The surface this antibody covers is a mostly helical patch on a putative nucleotidyltransferase from Bacillota. One helix presents an arginine, a histidine and a cluster of acidic side chains. The loop leading into it offers polar groups, and the end of another helix adds a leucine and a neighbouring tyrosine.

The target sequence: MVNNLDERIVLRIREIGQLYPIERIVLFGSRARGDHRPTSDIDLAIFPLPGLNSRGHMISDLDELNTLLKIDTLIINRGVEPKIIDNILKEGVTLYERAGDKTP

The starting antibody Fv: VH: EVKLVESGGGLVKPGGSLKLSCAASGFTFSKHFLSWVRQSPEKRLEWVAEVGRYGSKKYYPDTVTGRFTISRDNAKNILYLEMSSLRSEDTAMYYCTRFTIDLEANRLFDYWGQGTLVTVSA VL: DILLTQSPASLSASVGETVTITCRASENIGDYLAWYQQKQGKSPQLLVYNAAKLAEGVPSRFSGSGSDTQFSLKINTLQPEDFGTYYCQHDDLPPYTFGGGTKLEIK

A model of the two together, with the target as the first chain:
């Protein structure tokens, strides 16, 4: 278990992070704080890299995680208030982070 | 060689039902999104269904929601489209399509079968 | 739903000419636009994705450009195999809508 998530779910989230141009996937909300119920939603913040397309396919992959729990996805962009982003980074648990920049 | 072969089309009267199949080979079926796209006699293209890799998430436009059901059998490598309450405007060539995102190869692939014709006529 | 308006609806041209086909989106769709070619009697095939990236195996005489609401497909030095119908498609979030098509015929 990683932060009360099944290890297989966490591994699949990391696979999805590698398939799409994503910098980071952060668990937030009650599961990140540790005050969740067993039935609480899984709240994920997606920090994209430039060139993220096919968002419908990415959301479909996240919705097919092997769980009955609802997956709530927030894709971070310019329209998201900085205060919300700061709170996610402060309380959140990073599930996936892309390796450092690979120079040409 | 990637192959997508549709079957099950035919003539059906309005209000009727039909089940299309798409047999796939030459790739790892379970790792791909699969869709149905139709082309009307006027040559208009319309996406009509997509199913996720594991078969549990299904997406439709409003034009077919409640009447069409996409499904997949990952053990047999077959994609299905069950159509009910068919209307004359559903007359079209129905294509099975595969969509792939491959970030490591920095490529997108889109493969289409040759189609199966559905005619809805009184 | 995003409406894609292609123009012209049909176009006649000679081998060796250069043509441009346009696609206008009803909303800002960034660069989430694909182009397809359909030859007579065949299924559509992907030419361009992300507005300007050529699909594997597509000749360099094809080029896509544009962003936001205005997009173009340019075909330099037309070859006999380029005649057919061209479609644009929005491919980010469902529903994945197509333009009405542009029929390119030999003059």
């Amino acid at each position: 278990m990683v932060n009360n998530l099944d290890e297989r779910i966490v591994l699949r989230i990391r696979e999805i992070g590698q398939l799409y141009p994503i910098e980071r996937i952060v668990l937030f909300g009650s599961r990140a704080r540790g005050d969740h119920r067993p039935t609480s939603d899984i709240d994920l913040a997606i920090f994209p890299l430039p060139g993220l397309n096919s968002r419908g396919h990415m959301i479909s992959d996240l919705d097919e995680l092997n769980t009955l729990l609802k997956i709530d996805t927030l894709i971070i962009n310019r329209g998201v208030e900085p205060k919300i982003i700061d709170n996610i980074l402060k309380e959140g648990v990073t599930l996936y982070e892309r390796a450092g920049d690979k120079t040409p | 060689e990637v192959k997508l072969v549709e079957s099950g089309g035919g003539l059906v009267k309005p209000g009727g039902s039909l089940k299309l199949s798409c047999a796939a080979s030459g790739f790892t079926f379970s790792k791909h999104f699969l869709s149905w796209v139709r082309q009307s006699p006027e040559k208009r293209l319309e996406w009509v269904a997509e199913v996720g890799r594991y078969g549990s998430k299904k997406y439709y436009p409003d034009t077919v929601t409640g009447r069409f059901t996409i499904s997949r059998d990952n053990a047999k490598n077959i994609l299905y489209l069950e159509m009910s309450s068919l209307r004359s405007e559903d007359t079209a060539m129905y294509y099975c399509t595969r969509f792939t995102i491959d970030l490591e190869a920095n490529r997108l692939f889109d493969y289409w079968g040759q189609g199966t014709l559905v005619t809805v006529s009184a | 739903d995003i409406l894609l308006t292609q123009s012209p609806a049909s176009l006649s041209a000679s081998v060796g000419e250069t043509v441009t086909i346009t696609c206008r989106a009803s909303e800002n769709i960034g660069d989430y636009l694909a182009w397809y070619q359909q030859k007579q009697g065949k299924s559509p095939q992907l030419l361009v994705y992300n507005a300007a990236k050529l699909a594997e195996g597509v000749p360099s005489r094809f080029s896509g450009s544009g962003s936001d609401t205005q997009f173009s497909l340019k075909i330099n030095t037309l070859q006999p195999e380029d005649f057919g119908t061209y479609y644009c498609q929005h491919d980010d979030l469902p529903p994945y809508t197509f333009g009405g098509g542009t029929k390119l015929e030999i003059k």

All structures and binding changes here are a computer model's predictions, not experimental observations. Numbering runs sequentially along each chain, without an antibody scheme. Antibody residues are marked heavy or light, and unmarked residues belong to the target. Each trial is compared with the parent, the best design so far.

The first trial changes heavy tyrosine 54 to glycine and heavy phenylalanine 99 to tyrosine. The old tyrosine lies against the target's Arg12 and Glu64, and the phenylalanine against Ser54 and His57. The design ranks higher, and both edits carry forward. Heavy Gly54 gives up the ring's packing but keeps a backbone hydrogen bond to Glu64, while heavy Tyr99 stays on His57 and hydrogen-bonds to Ser54. A hydroxyl plausibly suits that polar neighbour, though either edit could explain the gain.

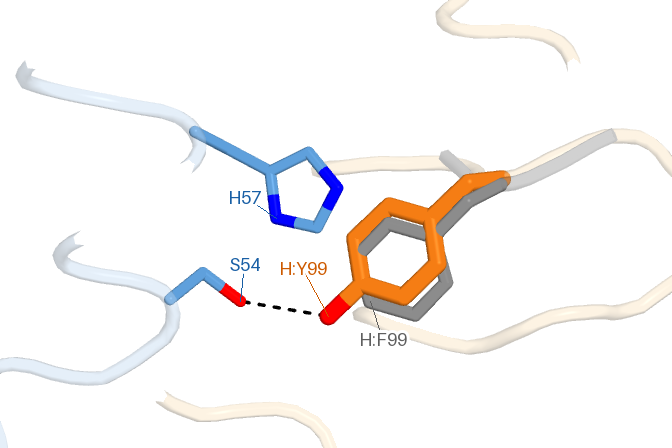
Heavy phenylalanine 99 to tyrosine beside Ser54 and His57, with the old side chain gray, the new one orange and target residues blue. Dashes in these pictures mark polar contacts in a single prediction; the text follows the consensus of the predictions, so the two can differ.

Trial 2 takes heavy isoleucine 101, which rests against Tyr20 and His57, to arginine. Predicted affinity decreases. The arginine only grazes Asn53, and light Tyr96 also loses its packing with His57. The long, charged side chain seems to surrender nonpolar contact for little in return.

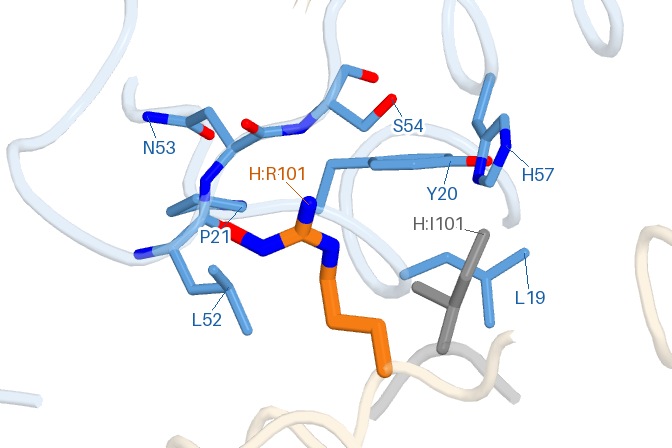
Heavy isoleucine 101 to arginine, near Tyr20, Asn53 and His57.

Trial 3 pairs heavy arginine 53 to histidine with light aspartate 91 to glycine. The arginine, although near the like-charged Arg12, forms a salt bridge with Asp61 and a backbone hydrogen bond to Glu64. The aspartate just brushes Ser54 and His57. This variant ranks far lower, with no reliable placement on the target. Histidine, shorter and mostly neutral, probably cannot keep the salt bridge, but the glycine may also hurt.

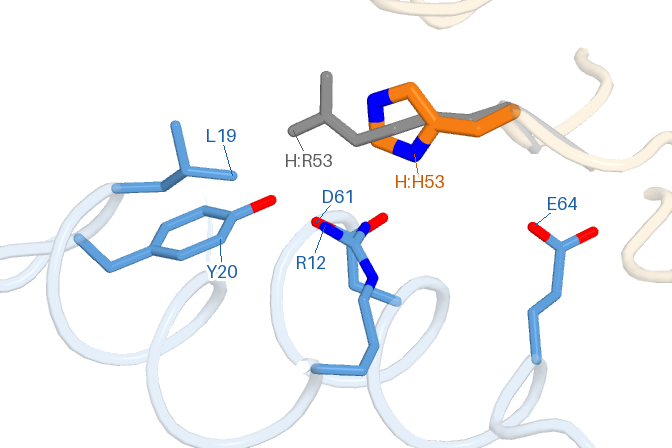
Heavy arginine 53 to histidine, laid onto the parent's pose near Arg12, Asp61 and Glu64.

In trial 4, heavy arginine 53 to histidine comes with heavy glycine 52 to leucine, at a position skimming Ser60 and Glu64. The modelled interface deteriorates sharply, leaving the pose uncertain. The shared histidine edit falls under further suspicion, although leucine could also crowd the helix.

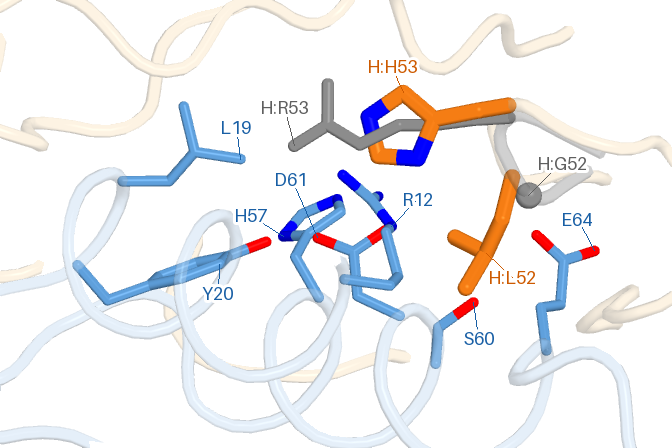
Heavy arginine 53 to histidine and heavy glycine 52 to leucine, overlaid on the parent's pose by Ser60, Asp61 and Glu64.

Trial 5 changes heavy glutamate 50 to valine, heavy glycine 54 to serine, heavy leucine 103 to glutamine and light tyrosine 96 to leucine. The glutamate and tyrosine both hydrogen-bond to His57, the glycine's backbone bonds to Glu64, and the leucine covers Gln18 through Pro21. Predicted affinity decreases steeply, and no dependable pose emerges. Removing polar partners of His57 is one possible cause among several.

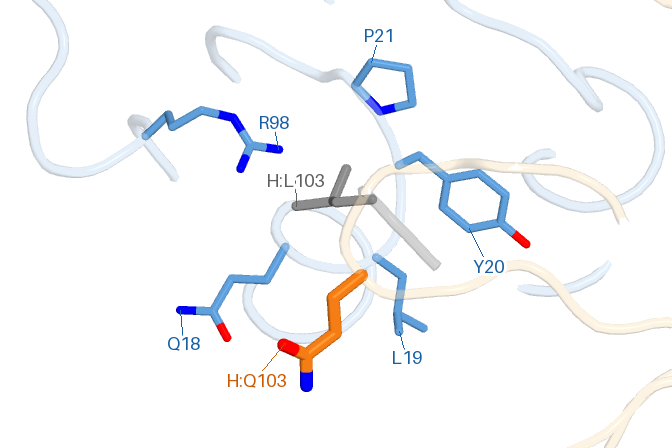
Heavy leucine 103 to glutamine, placed on the parent's pose beside Gln18 through Pro21.

Trial 6 turns light tyrosine 32 to methionine. The tyrosine lies along Gly51, Leu52 and Asn53, hydrogen-bonding to their backbone. The modelled interface improves, making this the new parent. Methionine settles against Asn53 and Ser54, while new hydrogen bonds join heavy Arg107 to the Leu19 backbone and light Asp92 to the Ser54 backbone. A slimmer side chain may let the surrounding loops seat better.

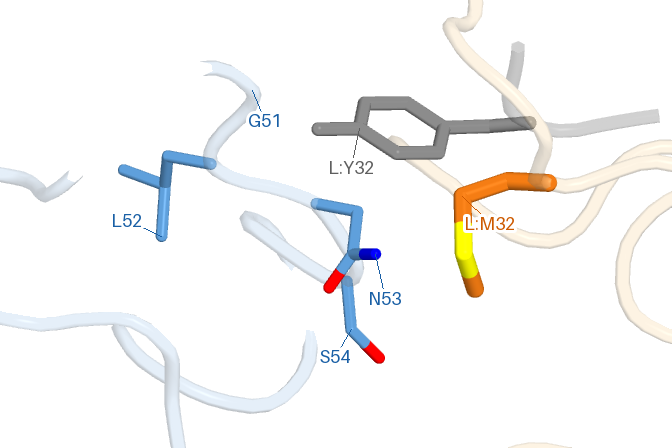
Light tyrosine 32 to methionine, along the loop from Gly51 to Ser54.

Trial 7 combines heavy arginine 53 to glutamate, heavy glycine 54 to arginine, heavy lysine 57 to arginine and light aspartate 92 to tyrosine. These heavy positions all make backbone bonds to Glu64, with heavy Arg53 bridging to Asp61 and heavy Lys57 to Asp63. Light Asp92 pairs with Arg55. The result ranks far lower and cannot be placed with confidence. Putting an acid beside Asp61 and removing the one beside Arg55 would both be expected to spoil the charge match.

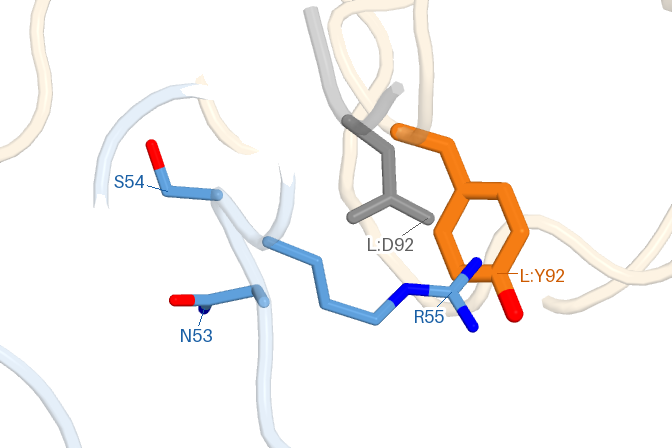
Light aspartate 92 to tyrosine, laid onto the parent's pose near Asn53, Ser54 and Arg55.

Trial 8 repeats heavy isoleucine 101 to arginine in the current parent, where the isoleucine still touches Tyr20 and His57. It ranks lower. This time arginine lies on Tyr20 and hydrogen-bonds to Asn53 and the Leu19 backbone, but it leaves His57, and heavy Arg107 loses its own bond to Leu19. The arginines may be competing for the same spot.

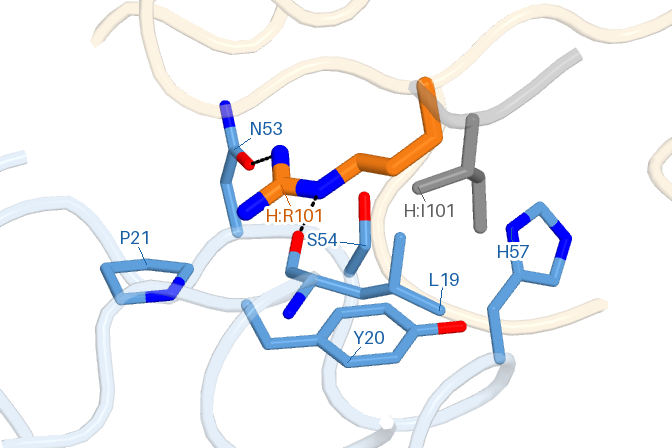
Heavy isoleucine 101 to arginine, among Leu19, Tyr20, Asn53 and His57.

Trial 9 joins heavy isoleucine 101 to arginine with heavy leucine 103 to valine. The leucine sits against Gln18 and Leu19. There is a large decrease in predicted affinity. Arginine keeps only its Tyr20 contact, and valine scarcely reaches Gln18. Since the arginine alone costs less, shortening heavy residue 103 appears to add to the damage.

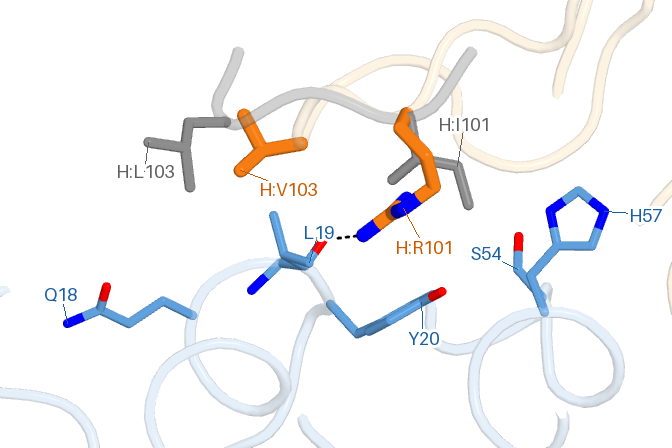
Heavy isoleucine 101 to arginine and heavy leucine 103 to valine, near Gln18, Leu19 and Tyr20.

Trial 10 changes heavy leucine 103 to isoleucine, beside Gln18 and Leu19, and light aspartate 92 to glutamate. The aspartate holds Arg55 and the backbone from Ser54 to Gly56. The modelled interface deteriorates. Isoleucine makes only glancing contact, while glutamate keeps the salt bridge but shifts its packing from Arg55 to Asn53. Both edits preserve chemical character, so shape probably matters at one or both sites.

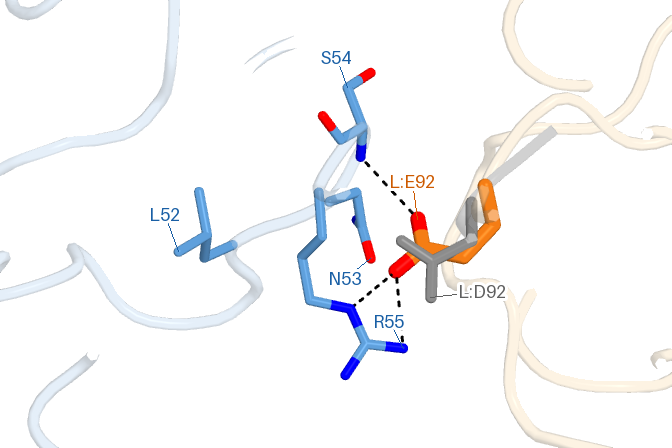
Light aspartate 92 to glutamate, beside Asn53, Ser54 and Arg55.

Trial 11 brings heavy phenylalanine 33 to tyrosine, heavy alanine 105 to tryptophan, light aspartate 31 to tyrosine and light leucine 93 to glutamine. The phenylalanine covers His57, Ser60 and Asp61, the alanine touches Pro104, the aspartate bonds to Asn53, and the leucine leans on Arg55. The combination ranks lower. Heavy Tyr33 adds hydrogen bonds to Asp61 and the His57 backbone, and heavy Trp105 spreads over Leu19 through Pro21 and Arg98. Both light positions largely let go, however, which may outweigh those gains.

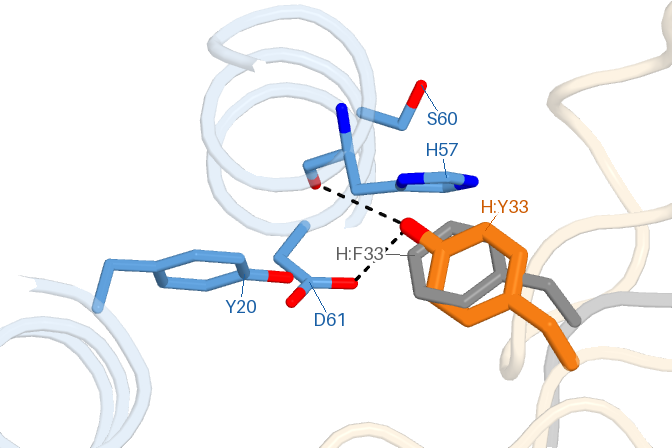
Heavy phenylalanine 33 to tyrosine, by His57, Ser60 and Asp61.

In trial 12, the edit is light tyrosine 96 to phenylalanine, at a ring that flanks His57. Predicted affinity decreases. The new ring still meets His57, but heavy Leu103 and heavy Arg107 lose their hold around Leu19. The local contacts do not explain that shift.

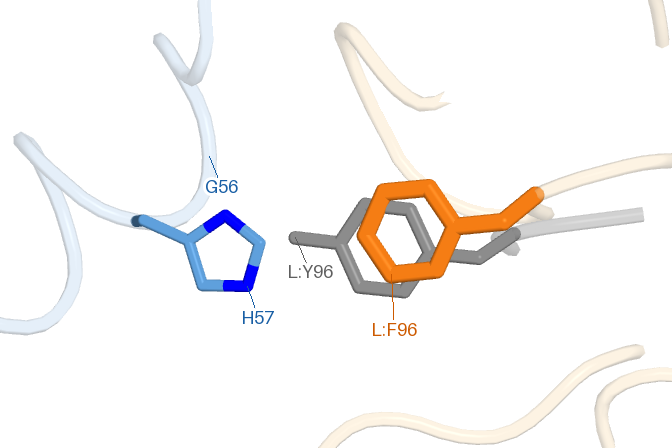
Light tyrosine 96 to phenylalanine, next to Gly56 and His57.

Trial 13 changes heavy glycine 52 to serine, where the glycine lightly touches Ser60 and Glu64. The design ranks lower. Serine gains a hydrogen bond to Glu64, but heavy Arg53 and heavy Lys57 lose their backbone bonds to it. Even a small side chain seems to disturb the way this loop cradles the acid.

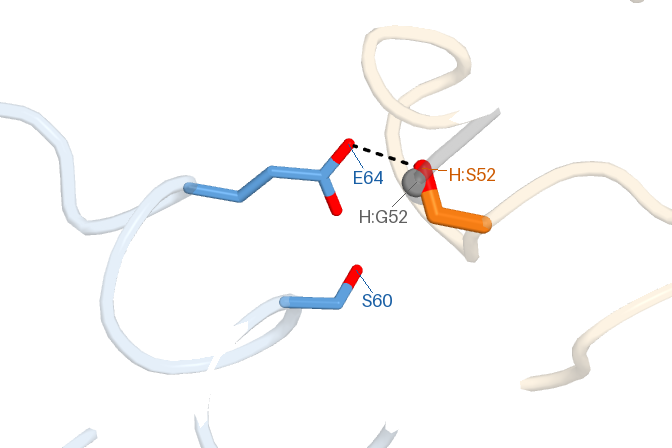
Heavy glycine 52 to serine, with Ser60 and Glu64.

Trial 14 takes heavy arginine 53, the salt-bridge partner of Asp61, to tryptophan. The modelled interface deteriorates badly, and the pose is unresolved. This lone edit shows that the position itself is sensitive, probably because a bulky neutral ring cannot replace a flexible positive charge among acids.

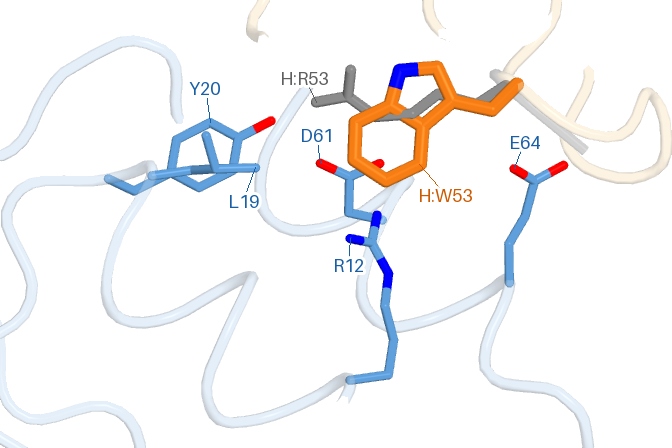
Heavy arginine 53 to tryptophan, overlaid on the parent's pose near Arg12, Asp61 and Glu64.

Trial 15 makes heavy phenylalanine 33 to asparagine, heavy lysine 57 to histidine, light aspartate 31 to tyrosine and light aspartate 92 to threonine. Their old partners include His57, Asp63, Asn53 and Arg55, respectively. It ranks far lower, without a trustworthy pose. Losing salt bridges and aromatic packing together is a likely cause, though no edit can be singled out.

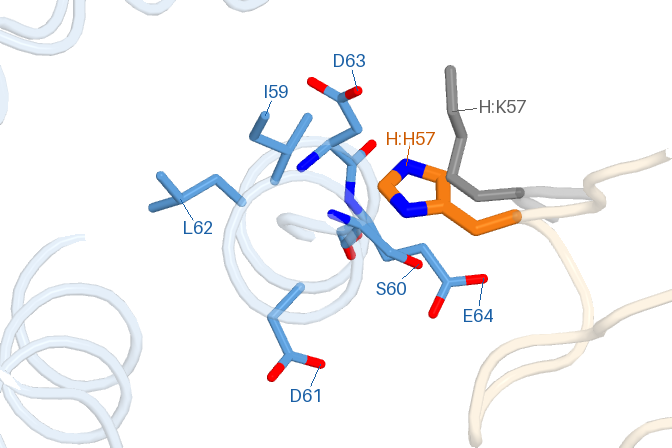
Heavy lysine 57 to histidine, placed on the parent's pose near Ser60, Asp63 and Glu64.

Trial 16 couples heavy tyrosine 99 to tryptophan with light leucine 93 to glycine. The tyrosine rests on His57 and the leucine on Arg55. Predicted affinity decreases greatly. Tryptophan stays on His57, but glycine makes no lasting contact, heavy Ile101 slips off His57, and heavy Leu103 leaves Gln18 and Leu19. The larger ring may displace its loop, and the missing leucine may contribute.

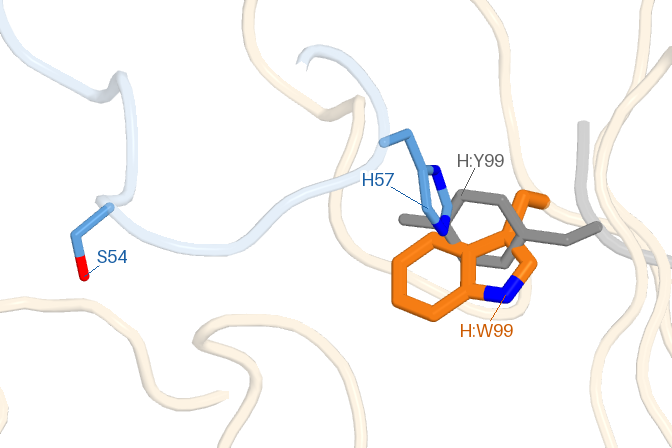
Heavy tyrosine 99 to tryptophan, beside Ser54 and His57.

Trial 17 edits the same neighbour of His57, changing heavy tyrosine 99 to aspartate. The variant ranks far lower. Aspartate still touches His57, but heavy Glu50 no longer packs there. This site appears to prefer a medium-sized aromatic ring to another acid.

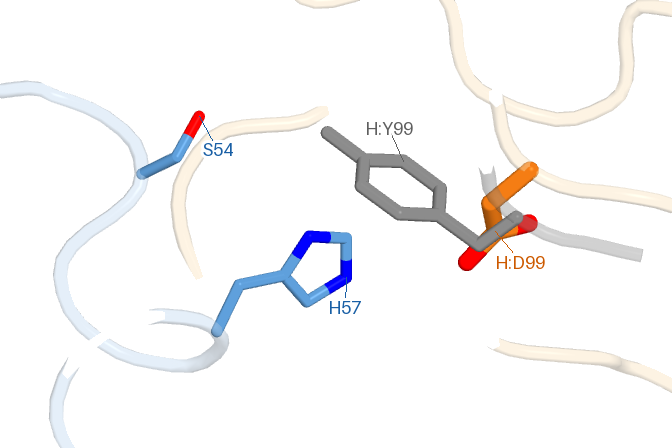
Heavy tyrosine 99 to aspartate, with Ser54 and His57.

Trial 18 combines heavy serine 56 to lysine, heavy isoleucine 101 to glutamine, light methionine 32 to serine and light tyrosine 96 to phenylalanine. In the parent, the serine bonds to Glu64, the isoleucine touches Tyr20 and His57, the methionine meets Asn53 and Ser54, and the tyrosine flanks His57. Predicted affinity increases, and all the edits are kept.

Heavy Lys56 lies along Glu64, retaining the backbone bond and bringing positive charge to the acidic patch. Heavy Gln101 rests on Tyr20 and hydrogen-bonds to it and to the Leu19 backbone, which heavy Arg107 releases. Light Ser32 touches Asn53, light Phe96 stays on His57, and heavy Tyr59 gains contact with Gly56. Neutral glutamine may fit where arginine does not, but credit cannot be divided, and light Phe96 on its own ranks lower.

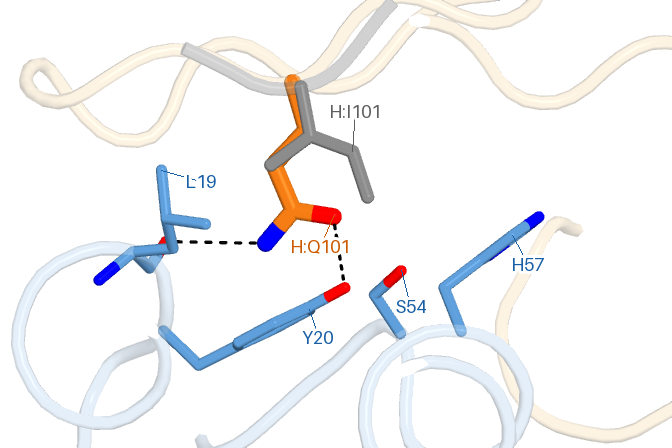
Heavy isoleucine 101 to glutamine, near Leu19, Tyr20 and His57.

This design is the best overall, ranking far higher than the start with a confidently predicted interface. It carries heavy Gly54, heavy Lys56, heavy Tyr99, heavy Gln101, light Ser32 and light Phe96.

The final sequence: VH: EVKLVESGGGLVKPGGSLKLSCAASGFTFSKHFLSWVRQSPEKRLEWVAEVGRGGKKKYYPDTVTGRFTISRDNAKNILYLEMSSLRSEDTAMYYCTRYTQDLEANRLFDYWGQGTLVTVSA VL: DILLTQSPASLSASVGETVTITCRASENIGDSLAWYQQKQGKSPQLLVYNAAKLAEGVPSRFSGSGSDTQFSLKINTLQPEDFGTYYCQHDDLPPFTFGGGTKLEIK

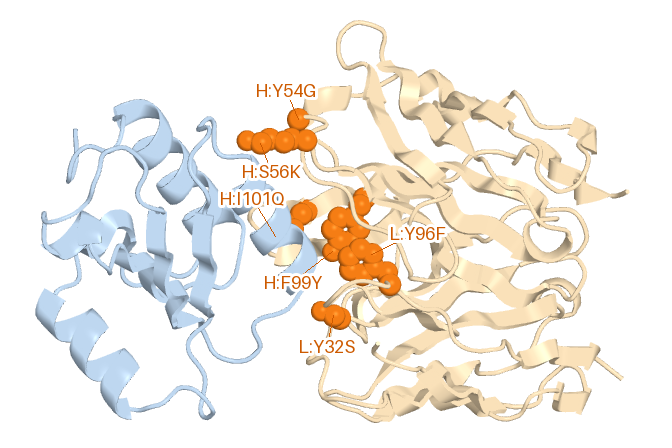
The final complex, with the target pale blue, the antibody pale orange and side chains that differ from the start as orange spheres.

The predictions favor a binder that matches the charges along the target helix: heavy Arg53 for Asp61, heavy Lys57 for Asp63 and light Asp92 for Arg55. The backbone of heavy residues 53 to 57 should wrap Glu64, with glycine at heavy 52. His57 is best served by a hydrogen bond from heavy Glu50 and by medium-sized aromatic rings at heavy 33, heavy 99 and light 96.

At the edges, the favored designs keep leucine at heavy 103 and light 93, an uncharged residue against Tyr20 at heavy 101, and something smaller than tyrosine at light 32. The predictions argue against replacing heavy Arg53, adding a side chain at heavy 52, or placing arginine at heavy 101 or aspartate at heavy 99. A new hydrogen bond on this surface has to be weighed against the contacts it displaces.